# Antibody Fv variants against UPF0225 protein EBB59_09600

The target was UPF0225 protein EBB59_09600 from Gammaproteobacteria.

Target sequence: MKAETCPCDRARAYADCCGRLHAGAPAADAEALMRSRYSAYVLGAEDYLRASWHPSTRPQGPLLEALTRLKWLRLKVLAHRRCDDDHAEVEFVARYLDNGRHRQLRENSRFRREAGRWYYVDGDIG

Starting Fv, numbered sequentially along each chain: VH: QVQLVQSGAEVKKPGSSVKVSCKASGGTFSDSHIHWVRQAPGQGLEWMGGIAPRYGTTDYNQRFKGRVTITADESTSTAYMELSSLRSEDTAVYYCARIILDDEEFHMSTYWGQGTLVTVSS VL: DIVMTQTPLSLSVTPGQPASISCRSSQSLVTDLISPFLHWYLQKPGQSPQLLIYFVSDRASGVPDRFSGSGSGTDFTLKISRVEAEDVGVYYCMQDFKDTATFGQGTKLEIK

Structure prediction before any mutation:
Amino acid sequence: MKAETCPCDRARAYADCCGRLHAGAPAADAEALMRSRYSAYVLGAEDYLRASWHPSTRPQGPLLEALTRLKWLRLKVLAHRRCDDDHAEVEFVARYLDNGRHRQLRENSRFRREAGRWYYVDGDIG
Amino acid sequence: QVQLVQSGAEVKKPGSSVKVSCKASGGTFSDSHIHWVRQAPGQGLEWMGGIAPRYGTTDYNQRFKGRVTITADESTSTAYMELSSLRSEDTAVYYCARIILDDEEFHMSTYWGQGTLVTVSS
Amino acid sequence: DIVMTQTPLSLSVTPGQPASISCRSSQSLVTDLISPFLHWYLQKPGQSPQLLIYFVSDRASGVPDRFSGSGSGTDFTLKISRVEAEDVGVYYCMQDFKDTATFGQGTKLEIK
Repeated sequence: MKAETCPCDRARAYADCCGRLHAGAPAADAEALMRSRYSAYVLGAEDYLRASWHPSTRPQGPLLEALTRLKWLRLKVLAHRRCDDDHAEVEFVARYLDNGRHRQLRENSRFRREAGRWYYVDGDIG
Repeated sequence: QVQLVQSGAEVKKPGSSVKVSCKASGGTFSDSHIHWVRQAPGQGLEWMGGIAPRYGTTDYNQRFKGRVTITADESTSTAYMELSSLRSEDTAVYYCARIILDDEEFHMSTYWGQGTLVTVSS
Repeated sequence: DIVMTQTPLSLSVTPGQPASISCRSSQSLVTDLISPFLHWYLQKPGQSPQLLIYFVSDRASGVPDRFSGSGSGTDFTLKISRVEAEDVGVYYCMQDFKDTATFGQGTKLEIK
């Protein structure tokens, strides 16, 4: 079932959407990267999350161990602002279940492009 | 239309128990969260606990020291709150509230029952 | 338990004037993956509570745009840009951050 549609967008097949980025294609913009990182959280693709994280802010240690019980439900991108050729922000909201309770993450995420590839830097939750 | 109808007012003696019902209509019962909130005369709102019927999860305010039991019956679309070992301080209006999350628009809606007065007196 | 503290506890406002109600939590309502489950309710005289604002700043259906919410971390605010007679009642903030929920003490709003 999951392999048929992309976690980030019900209207698209995973293989034609985030699956291409997970296989190594560079993201065309920060929103594509953000969507691919959401899909990586859904699918448990820790290596992709680490590789797409800007080195200056990349967390040390395991990224997903405490999160394996979460069930991601839906992503909605609220805004995408390109600050310049190499800096962008993407605001999104995601809903998930934690132990049967609906939860929400809303974040304004910052992205930087270096050597032709976009990276996640950090964000403001709230 | 989403509606919540609660059982009628009750007068109880100290040490007894009360079970308040909350019948939901409209929407899919199992996809909602049901919370119980009470309000003593002249006082603010106090959360007692809640249930997510689809997932079978319950959470309780520990202030009640295990005196509260919250259950749901999906076949009748009814939630129940039972408060045991009643004290005069438990005299209050008891509300049920239904929370519905709209996955398409990321909206949250709440619907409240009319309230059930429980009076604890000797 | 997370304690929610509202200020002021009582407010008397001339119609047409703004009002502001503060809600402060005893601990941060934000984690790496959880946005604040901070909501505002109005209980009009003789009625059940009704949702005004959810997730800090989102207006519930049918709520006029003169109501707005803001805040982060531990400090949250409900603002009414122009108070009307129908706004009378008690306003509660409520957190639903982890496994439990708590209400603030309530702020009674009256028309001067």

All structures and effects on binding described here were computed, and none was measured in an experiment.

(1) The swap VL L33V, in CDR-L1, was predicted to diminish binding, and the starting design remained the incumbent. Leucine had rested against target L67, whereas valine kept only the backbone hydrogen bond to target Y96. Among other shifts, nearby VL V30 lost contact with target I125. The shorter side chain probably could not reach this hydrophobic patch.

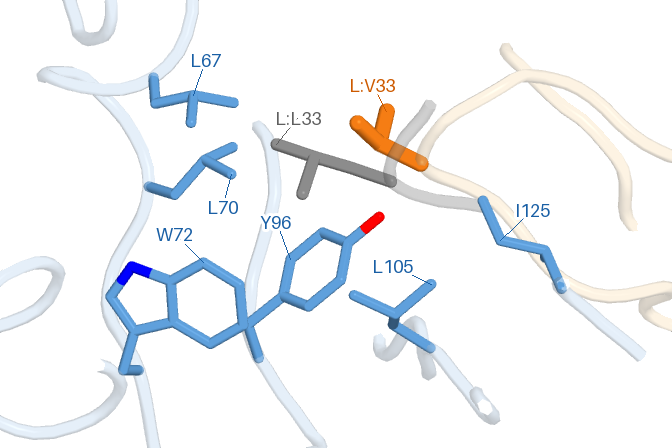
VL L33V is shown near target L67, Y96 and I125, with the old side chain in gray, the new one in orange and target residues in blue. The close-ups each come from a single predicted structure, whose polar contacts are dashed; only those that persist from model to model count as bonds in the text.

(2) VH F106P, in CDR-H3, gave a far poorer predicted binder than the incumbent and was dropped. Phenylalanine had lain across the target strand residues R74, L75, K76, V93, A94 and R95. The mutant could not be placed reliably on the target, so loss of that broad contact is a plausible but unconfirmed cause.

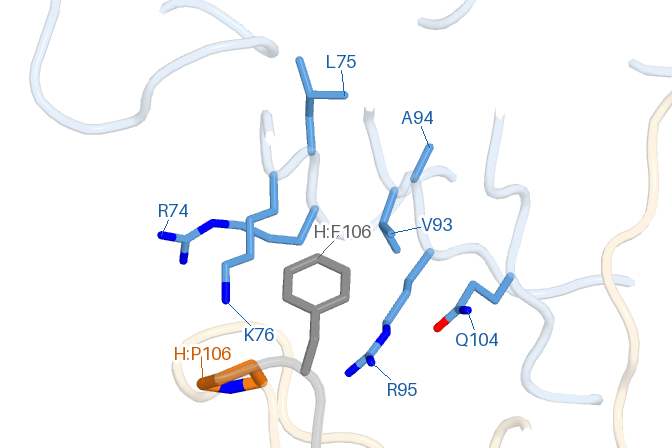
VH F106P is shown with target R74 to K76 and V93 to R95.

(3) Predicted affinity was higher with VH L101Y, in CDR-H3, and this mutant became the incumbent. Both leucine and tyrosine lay against target H102, and VL I34 gained a contact with target R103. A flat aromatic ring may fit the histidine ring better than a branched aliphatic side chain does.

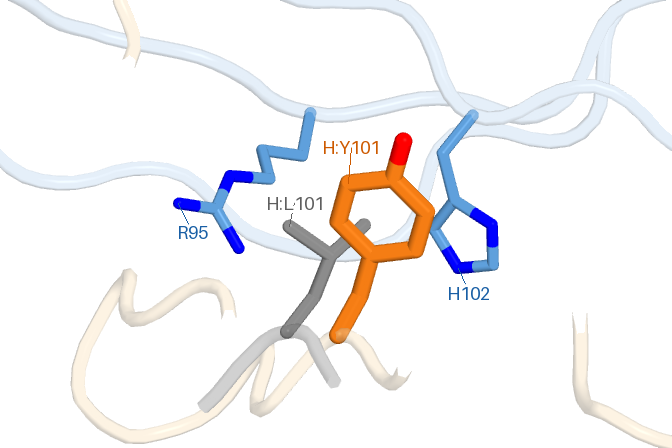
VH L101Y is shown beside target R95 and H102.

(4) VH H107D, in CDR-H3, was computed to be neutral and was not kept. Histidine and aspartate each only grazed target R95, and VL F97 lost its backbone hydrogen bond to target R103. The new negative charge formed no salt bridge with R95, which may explain the lack of benefit.

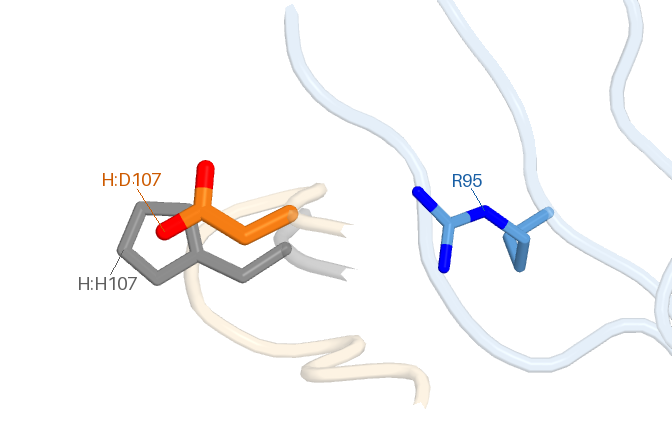
VH H107D is shown near target R95.

(5) The CDR-H3 swap VH Y101S was predicted to be severely damaging, so tyrosine stayed. Its ring had met target H102, but modelling gave no dependable arrangement for the serine mutant. The order of tyrosine, then leucine, then serine suggests that this position needs enough bulk to cover the histidine.

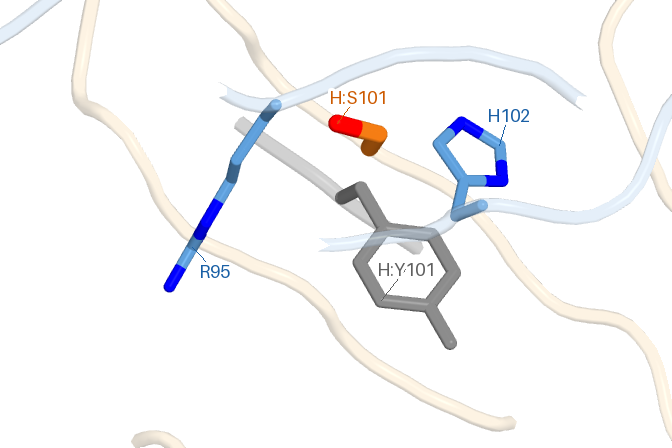
VH Y101S is shown with target R95 and H102.

(6) VL D32Y, in CDR-L1, left predicted affinity about level, and the incumbent stood. Aspartate had been at the fringe of target L105 and I125, while tyrosine reached target L67. Meanwhile, target R103 gained a backbone hydrogen bond with VL D96 and lost its contact with VL I34. These changes may have offset one another.

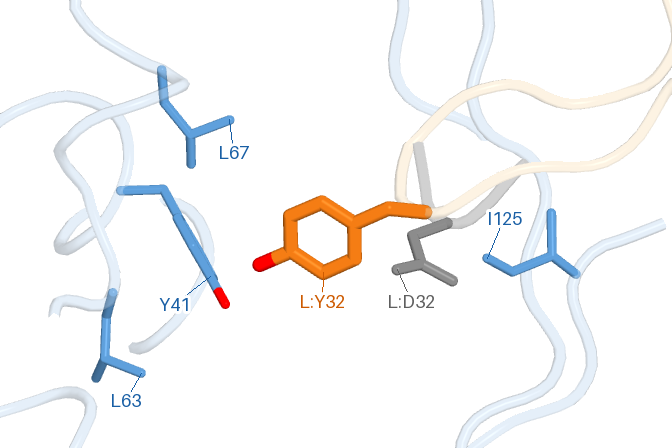
VL D32Y is shown among target Y41, L63, L67 and I125.

(7) VL F37Q, in CDR-L1, was predicted to boost binding and joined VH L101Y in the incumbent. Phenylalanine had contacted target H102, R103 and Q104. Glutamine kept only the R103 contact, but VL D99 gained a salt bridge to that arginine. A slimmer, polar neighbor may have let the charges pair, outweighing the lost aromatic surface.

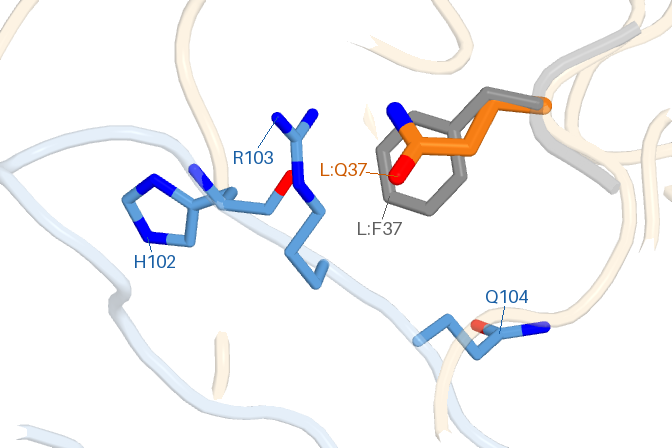
VL F37Q is shown alongside target H102, R103 and Q104.

(8) The swap VH E104G, in CDR-H3, was predicted to be tolerated, without gain, and was not carried forward. Glycine gave up the salt bridges to target R10 and R74 but retained the backbone hydrogen bond to R74. The bridges apparently added little, as can happen when pairing charges barely repays the cost of removing their water.

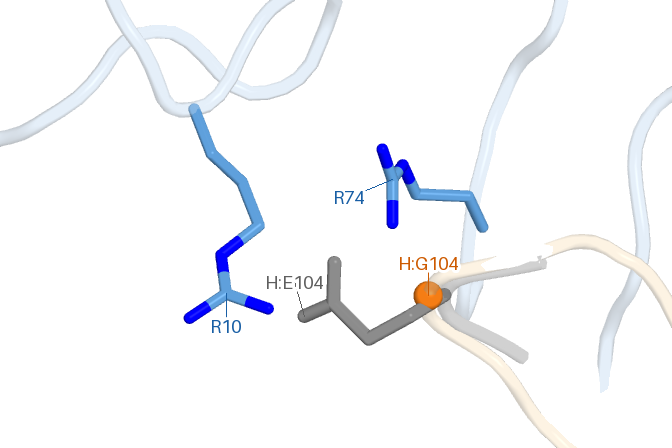
VH E104G is shown with target R10 and R74.

(9) With VL F97I, in CDR-L3, computed binding was essentially unchanged, and the incumbent was retained. Both residues made a backbone hydrogen bond to target R103. A contact made through the main chain would be expected to survive this exchange of hydrophobic side chains.

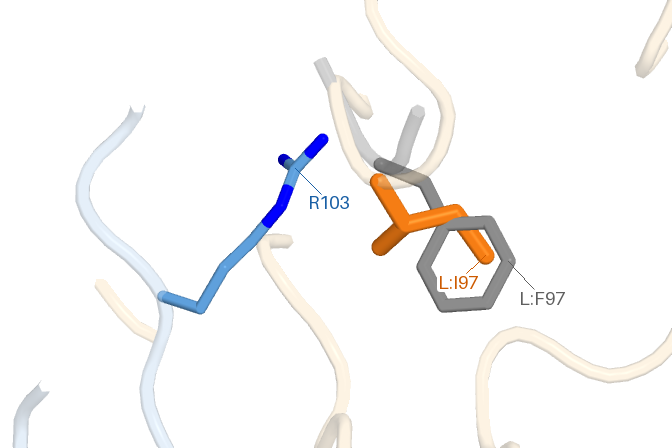
VL F97I is shown near target R103.

(10) VH D59E, in CDR-H2, made neither a better nor a poorer predicted binder and was set aside. Either acid formed a salt bridge with target R101, so side-chain length seemed unimportant. VL D99 lost its salt bridges to target R101 and R103, while new hydrogen bonds from VL to those residues may have compensated.

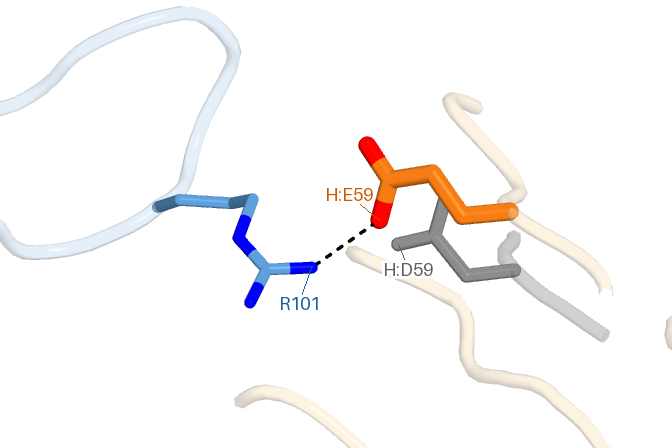
VH D59E is shown beside target R101.

(11) VH F106P, now made in the incumbent carrying VH L101Y and VL F37Q, was computed to be unfavorable and was discarded. Proline kept the contact with target R74 and the backbone hydrogen bond to R95, but no longer covered L75, K76, V93 or R95. Contacts also shifted elsewhere. The penalty was smaller than in mutant 2, yet both results suggest that proline is too compact, or too restrictive for the loop, to span these strands.

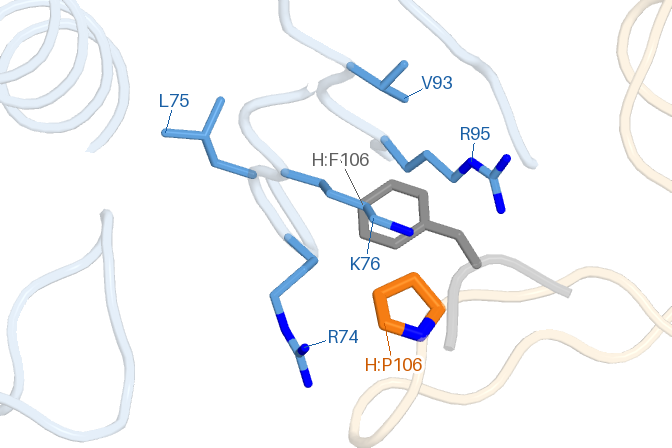
VH F106P is shown with target R74, L75, K76, V93 and R95.

(12) The CDR-L3 swap VL K98G had little effect on predicted affinity and was not adopted. The backbone hydrogen bond at this position moved from target R103 to R101. VL D99 lost its salt bridges to both, and VL Q37 gained a hydrogen bond to target R103. The lysine side chain appeared dispensable within this adaptable polar network.

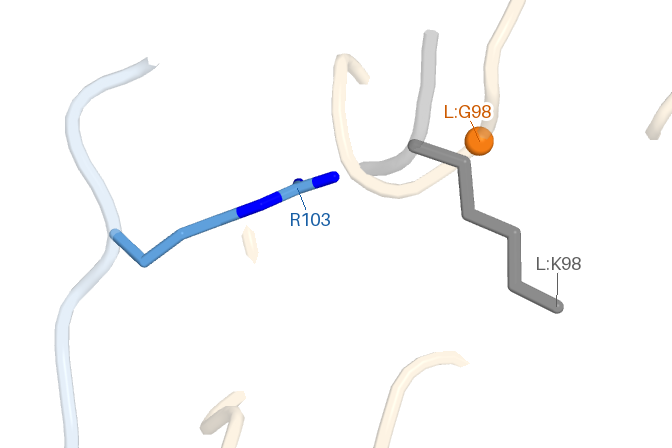
VL K98G is shown near target R103.

(13) VH F106M, in CDR-H3, was predicted to be tolerated but did not displace the incumbent. Methionine lost the contact with target L75, yet still lay against R74, K76, V93 and R95 and kept the backbone hydrogen bond to R95. Together with the proline mutants, this suggests that hydrophobic reach mattered more here than aromaticity.

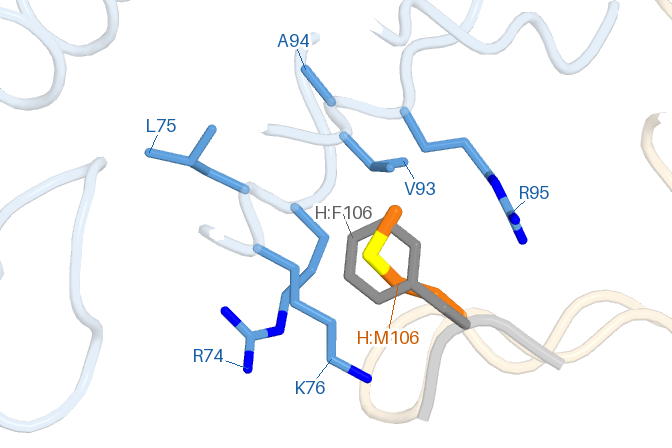
VH F106M is shown against target R74 to K76 and V93 to R95.

(14) Predicted binding held steady with VH Y55L, in CDR-H2, and tyrosine was retained. Its ring had sat against target G100, whereas leucine only skimmed N99 and G100. Target R103 also exchanged its contact with VL I34 for a hydrogen bond with VL Q37. Close packing at this target loop seemed to contribute little.

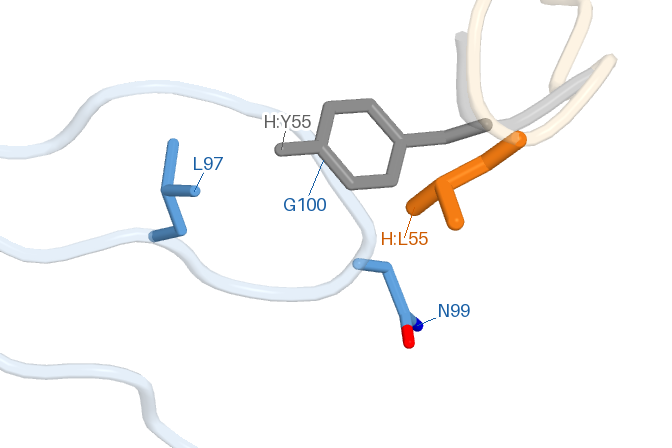
VH Y55L is shown with target L97, N99 and G100.

(15) VH H33E, in CDR-H1, was predicted to be advantageous, and the mutant became the incumbent. Histidine had hydrogen-bonded to target H102. Glutamate bonded to the backbone of H102 and added a salt bridge to target R101, which lost its bridge to VL D99. VH T57 also gained contact with target N99. An acid here probably suited the site because it could engage both the arginine and the adjacent main chain.

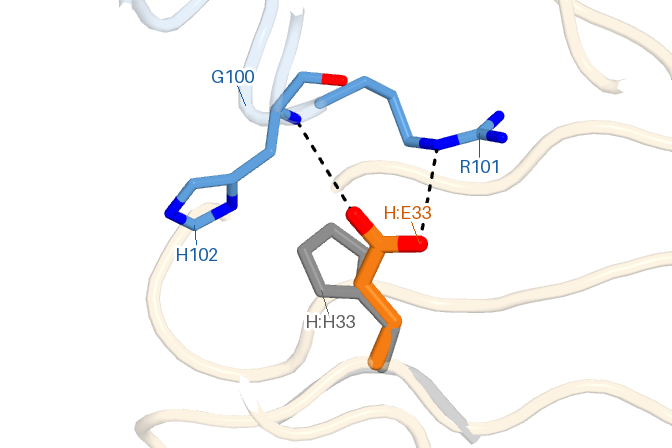
VH H33E is shown beside target G100, R101 and H102.

The best design combined VH H33E, VH L101Y and VL F37Q. It was a far better predicted binder than the start, and its interface was modelled with confidence.

Final Fv: VH: QVQLVQSGAEVKKPGSSVKVSCKASGGTFSDSEIHWVRQAPGQGLEWMGGIAPRYGTTDYNQRFKGRVTITADESTSTAYMELSSLRSEDTAVYYCARIIYDDEEFHMSTYWGQGTLVTVSS VL: DIVMTQTPLSLSVTPGQPASISCRSSQSLVTDLISPQLHWYLQKPGQSPQLLIYFVSDRASGVPDRFSGSGSGTDFTLKISRVEAEDVGVYYCMQDFKDTATFGQGTKLEIK

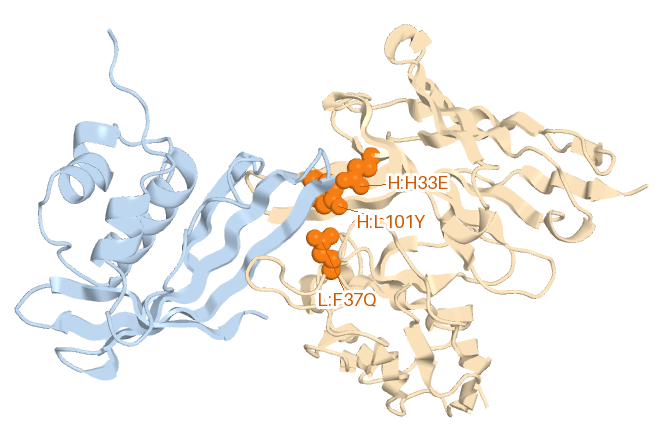
The final complex is shown with the target in pale blue, the binder in pale orange and the side chains that differ from the start as orange spheres.

Against this target, the predictions favor large side chains at key CDR-H3 positions: tyrosine at VH 101 against target H102, and phenylalanine or methionine at VH 106 across the strands bearing target R74 and R95. They also favor leucine at VL 33, long enough to reach target L67. Around target R101 and R103 they prefer acidic or polar partners, notably glutamate at VH 33 and glutamine at VL 37, with either acid serving at VH 59. VL S35 pairs with the backbone of target Q104, although its importance went untested.

The predictions were indifferent to the swaps tried at VH 55, 104 and 107 and VL 32, 97 and 98, so a contact gained or lost did not always matter. They argue against proline at VH 106, a small residue such as serine at VH 101, and shortening VL 33 to valine.